# Fitting a nanobody to the helices of ribose 5-phosphate isomerase B

A patch of helical surface offers a binder a mixed chemical problem. At this site on bacterial ribose 5-phosphate isomerase B, tyrosine, leucine and alanine lie among serine, glutamine and acidic residues. A binder has to cover the greasy parts without stranding polar groups that would otherwise bond with water.

Target sequence: MKIALGCDHIVTEIKDEVHQYLLSLGHEVIDCGTHDKERTHYPIYALKVAQHVANHSVERGIVICGTGVGISVSATKVKGTRVVLTRDAYTARMAREKYDANVLGMGGRIVGMGLMQEIIDTFLATKYTEKNTKFIQSIEQLETHKDVPQLEIFDEYLQRWEAGHYTDS

Starting nanobody (VHH) sequence: QVQLVESGGGLVQAGGSLRLSCAASGSISSIIVMGWYRQAPGKERELVAAIHLKFDRTYYADSVKGRFTISRDNAKNTVYLQMNSLKPEDTAVYYCAANLRGEAPLYWGQGTQVTVSS

A model of the two together, with the target as the first chain:
């Protein structure tokens, strides 16, 4: 399966462990970063993953931050994503079965790797039931944007970051 | 902690078959994925086949699809790689590997040599 994977700097090592787990199952993984522990901004990586999902270059996205909240909320703003933030396999299964969720959000400081592997396994293995399409379409009608955002929306933030206008803490 | 012991490697003529076995011992209840990797001289180790032990989901590299089959024997905690229609390009050291729940690094067997003569 083709999977896009993204995280912020808080959980880079956890994302790398997830990356290796997905590869051990023969998945094709696009690692959108981040790739080091330098402070960064999680909406960037939410957008990178969400772009791949929305453009159909991957089948599923996985996004991880400290709690999973910020990166999941950010990913859900991108037209064409159906994001679930979860800490359990039952919710992951329901999101797949009923809502055709295509992006999984998790908190790397909230769930340990064993539970994370179980959530991932369930999310990737569970099929959509094909029974909620009209309800999903009603949810999608709440979206006001018609286009997938481009990474250039973060250019000013990145320039200010490089110039030292932001600090860690 | 698990130990993985491969067997069944050897020399075979092109078009022949071999069956590799990987016996797991130790903390075997923690194993969630078993896989076969191979490494030819001068090449990187590559994933050949994998099986998820909970869902029985299998993966095969494109180069071996239709020729190789991964399977397991639940009673013996053993995973097999049935290799049919072998080609000289399949010549490599074959490694068994396992993912354990909650652990990131793979556990590796010692490897077994498979040589396919033309």
């Amino acid at each position: 399966m083709k999977i896009a994977l993204g995280c912020d700097h808080i959980v880079t090592e956890i994302k790398d462990e997830v990356h290796q787990y997905l590869l051990s199952l023969g998945h094709e993984v696009i690692d959108c970063g981040t790739h080091d522990k330098e402070r960064t901004h999680y909406p960037i990586y939410a957008l990178k993953v969400a772009q791949h999902v929305a453009n159909h270059s991957v089948e599923r996205g996985i996004v991880i931050c400290g709690t999973g909240v910020g990166i999941s909320v950010s990913a859900t703003k991108v037209k064409g994503t159906r994001v679930v933030l979860t800490r359990d396999a039952y919710t992951a299964r329901m999101a797949r079965e009923k809502y055709d969720a295509n992006v999984l959000g998790m908190g790397g400081r909230i769930v340990g790797m064993g539970l994370m592997q179980e959530i991932i396994d369930t999310f990737l293995a569970t099929k959509y039931t094909e029974k909620n399409t009209k309800f999903i379409q009603s949810i999608e009608q709440l979206e006001t944007h018609k286009d997938v955002p481009q990474l250039e929306i973060f250019d000013e933030y990145l320039q200010r970051w490089e110039a030292g206008h932001y600090t860690d803490s | 902690q698990v130990q993985l012991v491969e067997s069944g490697g050897g020399l075979v003529q092109a078009g022949g078959s071999l069956r590799l076995s990987c016996a797991a011992s130790g903390s075997i209840s923690s194993i969630i994925v078993m896989g076969w990797y191979r490494q030819a001289p001068g090449k990187e180790r590559e994933l050949v086949a994998a099986i998820h032990l909970k869902f029985d989901r299998t993966y095969y590299a494109d180069s071996v699809k239709g020729r190789f089959t991964i399977s397991r024997d639940n009673a013996k905690n053993t995973v097999y790689l049935q290799m049919n229609s072998l080609k000289p390009e399949d010549t490599a050291v074959y490694y068994c590997a396992a993912n354990l729940r909650g652990e990131a690094p793979l556990y590796w067997g010692q490897g077994t040599q498979v040589t396919v003569s033309s």

Residues are numbered sequentially along each chain, not by an antibody scheme. Every structure and binding effect described here came from computation, not experiment.

The starting nanobody reached the site with all its binding loops. From CDR1, Ile32 and Val33 leaned on target Tyr21. In CDR2, His52 hydrogen-bonded to target Tyr21 and Asp121, flanked by Phe55, Arg57 and Tyr59. CDR3 supplied hydrogen bonds to target Ser24 and Gln117. A script chose the swaps, and each design was compared with the baseline, the best design up to that point.

## Design 1: L100T+G102N

L100T+G102N was predicted to impair binding severely. In CDR3, Leu100 had only grazed target Gln117, while Gly102 had hydrogen-bonded to it through the backbone. Afterwards, the nanobody could not be placed reliably. Glycine allows backbone angles that other residues resist, so replacing it may have distorted the loop, though the threonine could also have contributed.

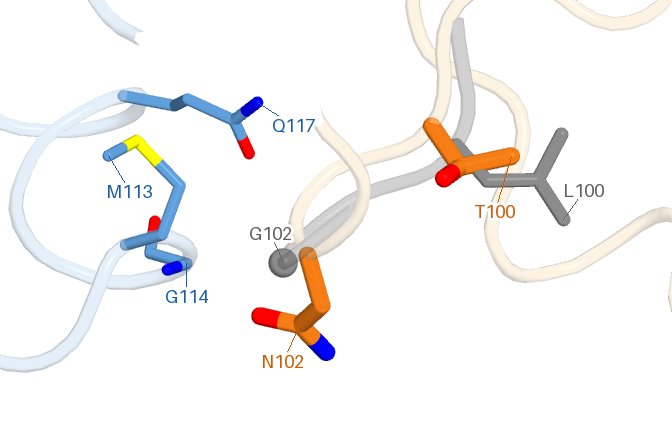
L100T+G102N overlaid on the baseline pose near target Gly114 and Gln117, with old side chains gray, new ones orange and target residues blue. Here and below, any dashes link polar atoms that lie close in one sampled model; some don't hold up in repeat predictions, and the text doesn't count them.

## Design 2: R101H+L106F

With R101H+L106F applied, predicted binding was much reduced. Arg101 of CDR3 had rested against target Gly114, and Leu106 had brushed target Ser24. No dependable pose remained. A glycine leaves a helix surface open to close approach, which may have suited arginine's long, flexible chain better than a histidine ring.

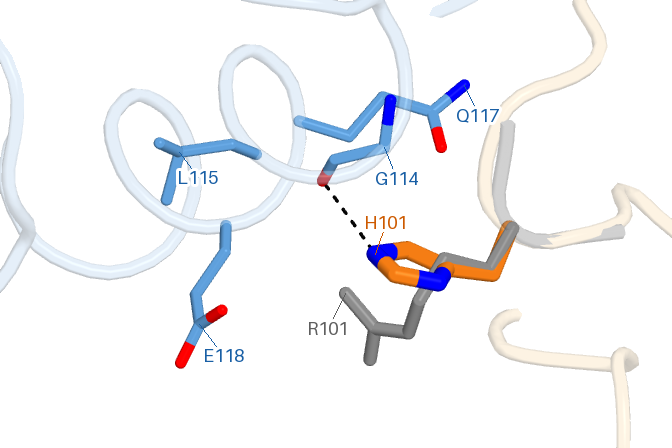
R101H near target Gly114, Gln117 and Glu118.

## Design 3: I32G+R101I

For I32G+R101I, the predicted call was a large drop in binding. Binder Ile32 had lain against target Tyr21 and Gln117, and glycine removed that side chain entirely. Isoleucine, meanwhile, shortened the reach of binder position 101 toward target Gly114. Either loss could explain why the model found no convincing complex.

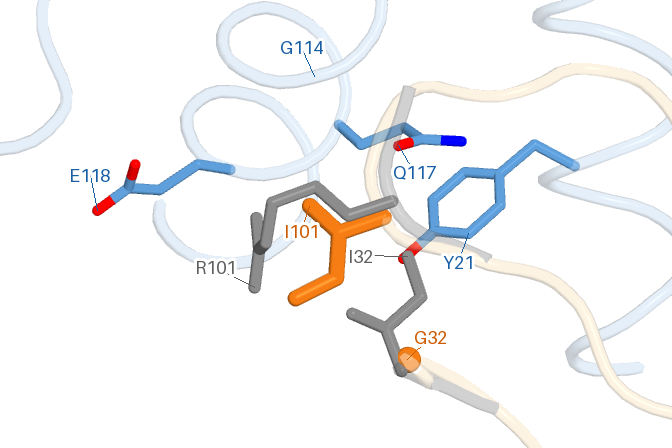
I32G+R101I overlaid on the baseline pose near target Tyr21, Gly114 and Gln117.

## Design 4: V33E+F55V

Bearing V33E+F55V, the nanobody was expected to bind far less strongly. Its Val33 had touched target Tyr21 and Leu25, and its Phe55 had covered target Asp121 and Ala125. The new pose was too uncertain to read. Glutamate may have been too long or too charged for its nonpolar surroundings, while valine offered much less surface than phenylalanine.

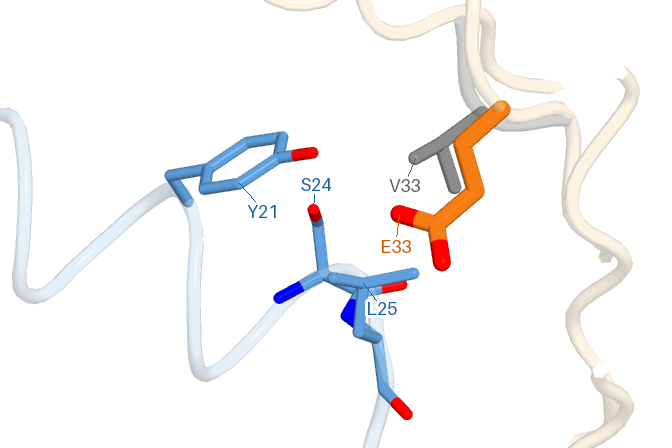
V33E overlaid on the baseline pose near target Tyr21, Ser24 and Leu25.

## Design 5: R57I+P105G

R57I+P105G was predicted to improve binding. In CDR2, Ile57 sat against target Ala125 just as arginine had, and a compact hydrocarbon is plausibly a better partner for alanine's methyl group. Position 105 in CDR3 made no lasting target contact as proline or glycine, so any effect there was probably through loop shape. Neither swap could be credited alone, and both entered the baseline.

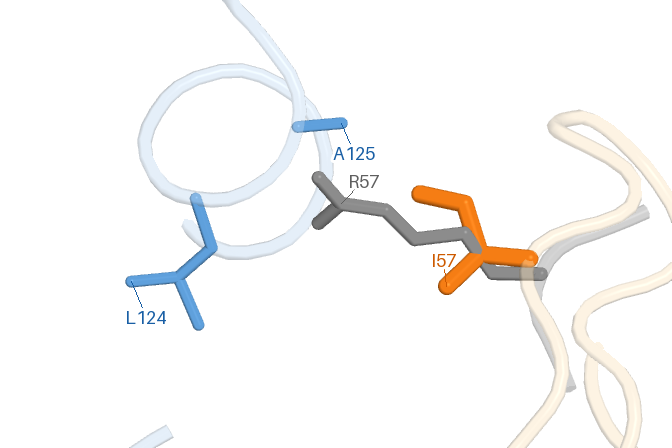
R57I near target Leu124 and Ala125.

## Design 6: N99P+L100V

With N99P+L100V applied, modelled binding fell sharply. Asn99 of CDR3 had nestled against target Tyr21 and hydrogen-bonded to target Ser24, whereas neighboring Leu100 hardly reached target Gln117. The variant had no trustworthy pose. Proline lacks asparagine's amide and constrains the backbone, making it the more obvious suspect.

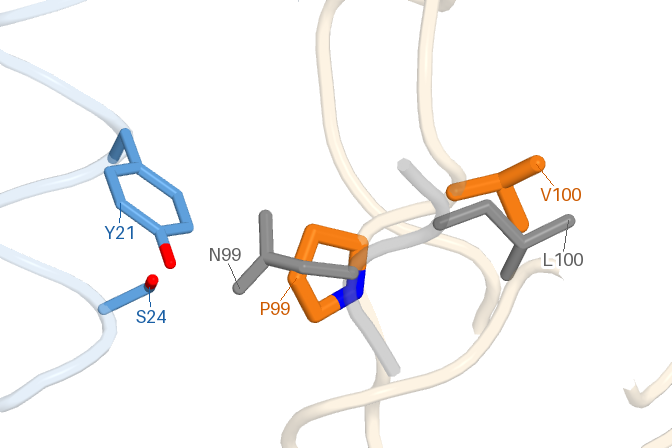
N99P+L100V overlaid on the baseline pose near target Tyr21 and Ser24.

## Design 7: F55D+N99P

The computed call on F55D+N99P was much weaker binding. Besides again removing the binder amide that bonded to target Ser24, this design put a carboxylate where Phe55 had met target Asp121 and Ala125. Repulsion from Asp121 was a plausible added cost, but no reliable pose was available to check it.

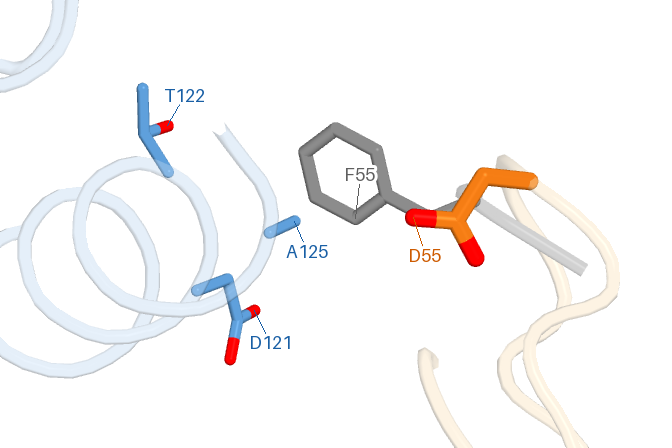
F55D overlaid on the baseline pose near target Asp121, Thr122 and Ala125.

## Design 8: F55M+Y59Q

Carrying F55M+Y59Q, the nanobody was predicted to bind far more weakly, and it was modelled in a different pose. Its Phe55 had contacted target Asp121 and Ala125, and its Tyr59 target Leu25 and Gly26. Now Met55 met target Lys48 and Leu158, while Gln59 touched target Gln150 and Leu151 and hydrogen-bonded to the Gln150 backbone. Losing these CDR2 rings may have loosened the original site, and the new contacts did not compensate.

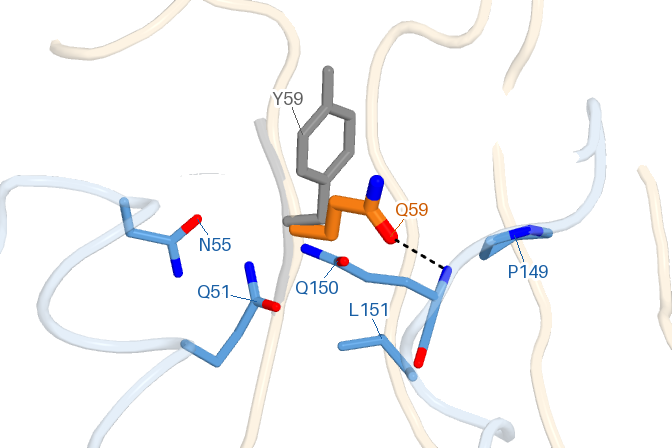
Y59Q near target Gln150 and Leu151, with the baseline binder overlaid on this design's pose.

## Design 9: I32L+L100M

I32L+L100M was expected to impair binding, though not drastically. Binder Leu32 kept isoleucine's contacts with target Tyr21 and Gln117, and Met100 only skimmed Gln117, as leucine had. The contacts therefore did not explain the loss. Subtler differences in branching or flexibility may have mattered.

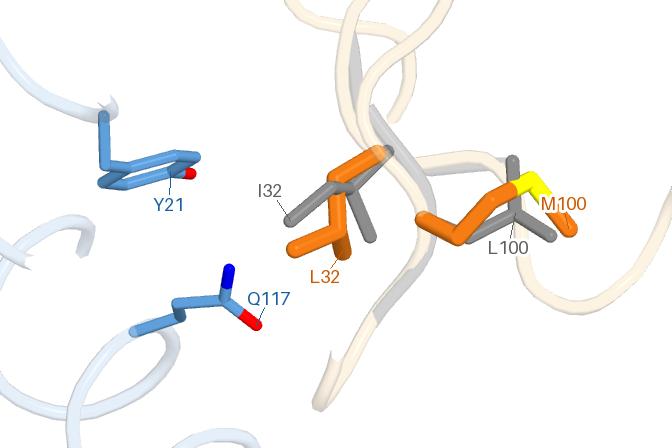
I32L+L100M near target Tyr21 and Gln117.

## Design 10: Y59Q+G102F

With Y59Q+G102F in place, computed binding was greatly reduced. The binder gave up the ring that lay over target Leu25 and Gly26, and gained a bulky one where its backbone had bonded to target Gln117. No credible pose emerged. Lost packing in CDR2 and crowding in CDR3 were both reasonable explanations.

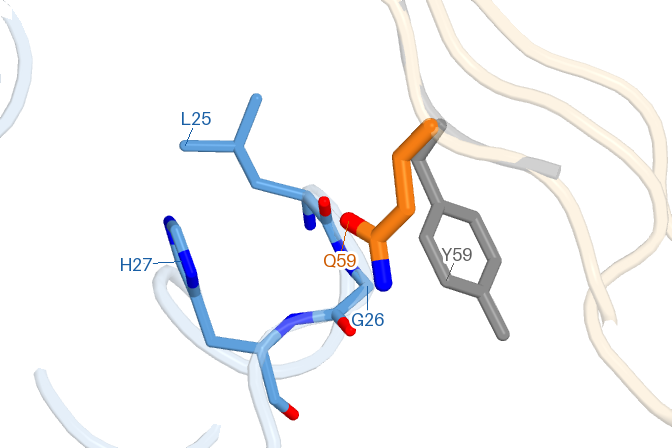
Y59Q overlaid on the baseline pose near target Leu25, Gly26 and His27.

## Design 11: I32S+G102T

For I32S+G102T, the prediction was a steep loss of binding, with the nanobody's placement left unresolved. Serine could offer little of the hydrocarbon surface that binder Ile32 had presented to target Tyr21 and Gln117. Threonine, branched close to the backbone, may also have disturbed the turn that let binder Gly102 bond to Gln117.

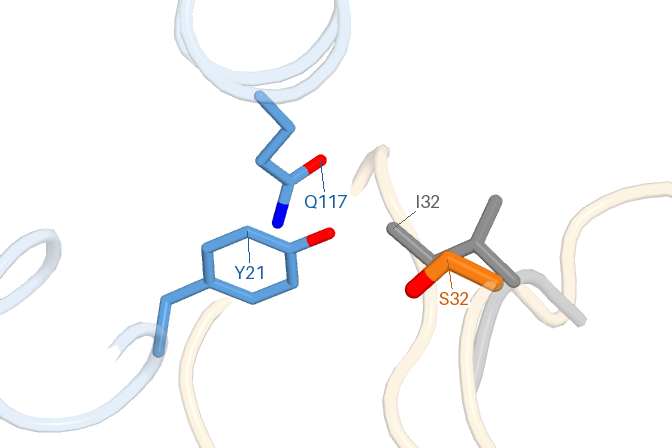
I32S overlaid on the baseline pose near target Tyr21 and Gln117.

## Design 12: Y59F+N99P

Bearing Y59F+N99P, the binder was expected to hold the target far less strongly, and its pose became uncertain. Phenylalanine preserved the ring that had met target Leu25 and Gly26, dropping only a hydroxyl. Suspicion thus fell again on replacing binder Asn99, the partner of target Tyr21 and Ser24, although N99P was never tried alone.

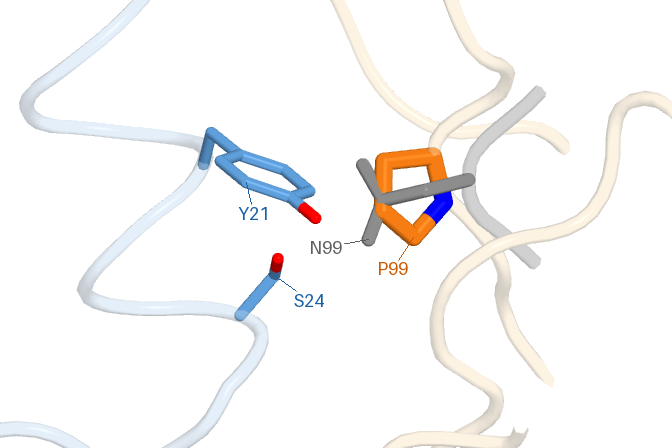
N99P near target Tyr21 and Ser24.

## Design 13: I32P+H52L

I32P+H52L was predicted to weaken binding greatly. In this baseline, binder His52 touched target Leu25 and hydrogen-bonded to target Asp121, a bond that leucine's side chain cannot make. Proline may also have bent CDR1 where Ile32 had met target Tyr21 and Gln117. The model could not settle on a complex.

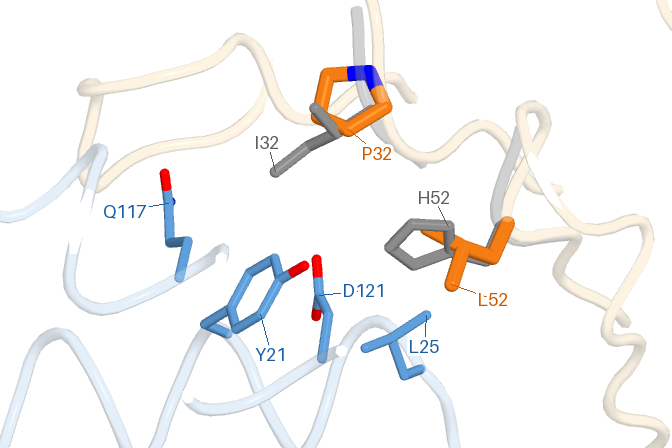
I32P+H52L overlaid on the baseline pose near target Tyr21, Leu25, Gln117 and Asp121.

## Design 14: F55Y+L106F

With F55Y+L106F applied, binding was expected to be far poorer. Tyrosine added just a hydroxyl to the binder ring beside target Asp121 and Ala125, while phenylalanine enlarged a CDR3 residue that had scarcely met target Ser24. With no reliable pose, the cause stayed unclear. L106F was shared with design 2, hinting that a ring fitted poorly there.

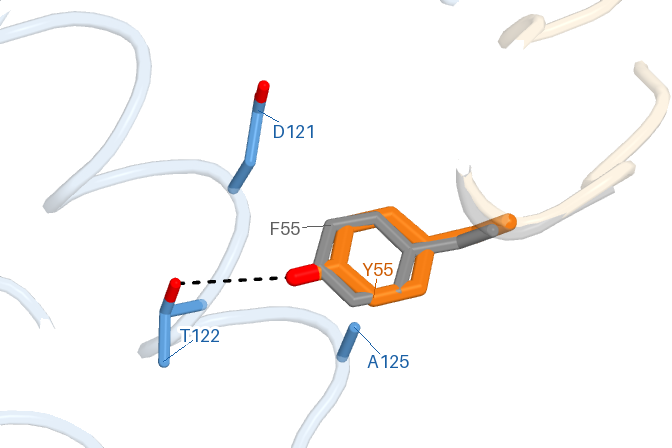
F55Y near target Asp121, Thr122 and Ala125.

## Design 15: Y59V+L100F

The predicted call for Y59V+L100F was a major reduction in binding. Valine was probably too short to replace binder Tyr59 over target Leu25 and Gly26. Phenylalanine added bulk at binder position 100, which had made only glancing contact with target Gln117. No dependable structure was obtained to separate these possibilities.

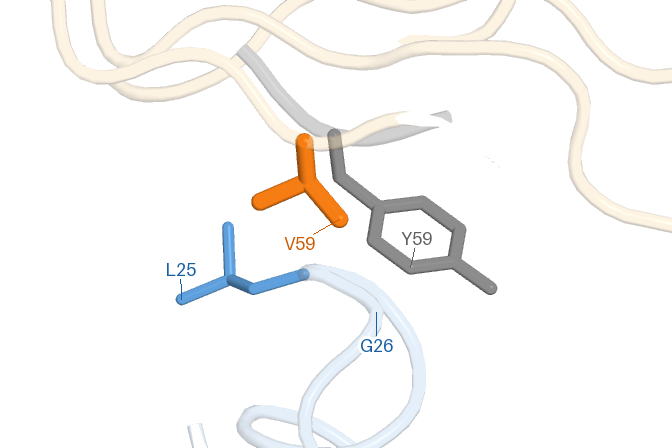
Y59V near target Leu25 and Gly26.

## Design 16: H52R+L100I

Carrying H52R+L100I, the nanobody was computed to bind much less strongly and lacked a well-defined pose. Arginine might seem a natural partner for target Asp121, but binder His52 had bonded to it while also fitting against target Leu25. The longer side chain may have overshot that space. Isoleucine at position 100, near target Gln117, could also have contributed.

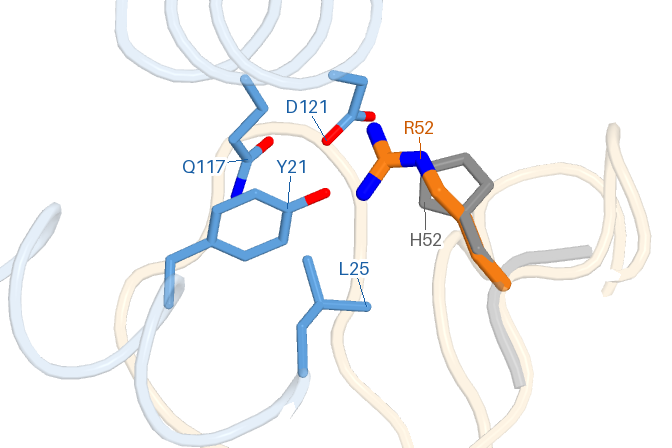
H52R overlaid on the baseline pose near target Tyr21, Leu25, Gln117 and Asp121.

## Design 17: V33S+L100V

V33S+L100V was predicted to improve binding substantially. Binder Val33 had pressed against target Tyr21 and Leu25, whereas Ser33 merely brushed Leu25. Val100 grazed target Gln117 as leucine had.

The gains appeared elsewhere. The backbone of binder Glu103 formed a hydrogen bond to target Gln117, and Leu106 settled against target Ser24, although Tyr59 lost touch with target Leu25. The smaller side chains may have let CDR3 seat more closely. Both swaps joined the baseline, with the credit undivided. The result also suggested that proline, rather than valine, had been the trouble in design 6.

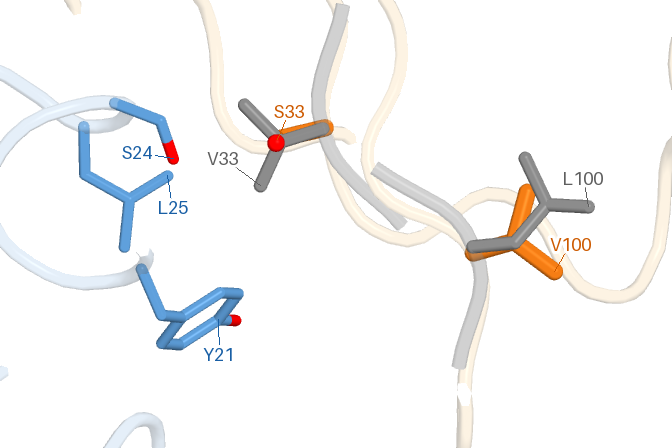
V33S+L100V near target Tyr21, Ser24 and Leu25.

## Design 18: Y59D+A104L

With Y59D+A104L applied, predicted binding dropped a long way. Binder Tyr59 had still rested on target Gly26, and Ala104 of CDR3 had sat against target Glu17. No convincing pose survived. Aspartate replaced a broad ring with a short, charged group, and leucine may have crowded a space suited to a methyl.

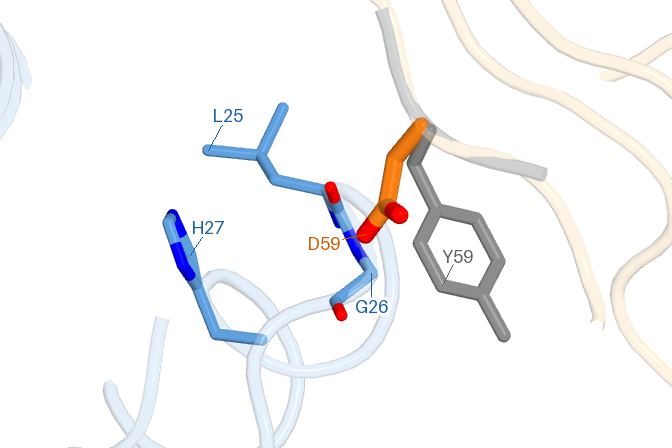
Y59D overlaid on the baseline pose near target Leu25, Gly26 and His27.

## The final nanobody

The best design was design 17, which differed from the start by V33S+R57I+L100V+P105G. It was predicted to bind far better than the starting nanobody, and its interface was modelled with confidence.

Final sequence: QVQLVESGGGLVQAGGSLRLSCAASGSISSIISMGWYRQAPGKERELVAAIHLKFDITYYADSVKGRFTISRDNAKNTVYLQMNSLKPEDTAVYYCAANVRGEAGLYWGQGTQVTVSS

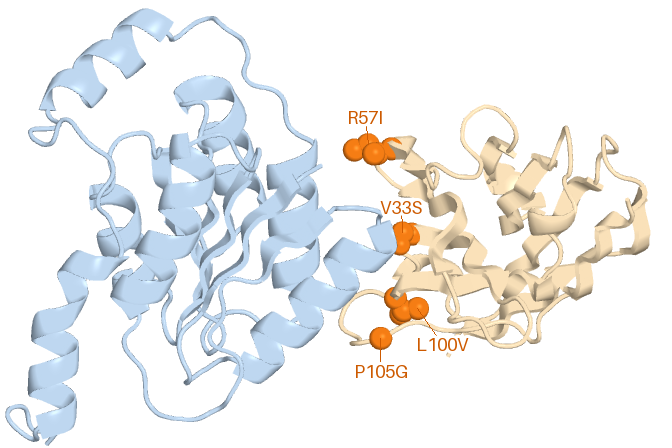
The whole final complex, with the target pale blue, the binder pale orange and side chains that differ from the start as orange spheres.

## What this target wants from a binder

The predictions favored hydrophobic cover with a few well-placed hydrogen bonds. On the binder, that meant branched Ile32 against target Tyr21 and Gln117, aromatic Phe55 over Asp121 and Ala125, nonpolar Ile57 beside Ala125, and the Tyr59 ring on Gly26. Compact, polar side chains supplied bonds, from His52 to target Asp121 and from Asn99 to target Ser24. Leu106 and framework Leu47 also lay against that serine.

In CDR3, the favored arrangement let the backbone of Gly102 and Glu103 bond to target Gln117, with long Arg101 against target Gly114 and small Ala104 against target Glu17. Serine at binder position 33 together with valine at 100 suited this fit, even though they hardly touched the target themselves.

The predictions argued against proline at binder position 99, any of the side chains tried at 102, a ring at 106, and replacing Ile32, His52, Phe55, Tyr59 or Arg101. Acidic swaps at 33, 55 and 59 also appeared only in designs predicted to bind much more weakly. Because every swap came with a partner, these cautions apply most firmly to the combinations tried.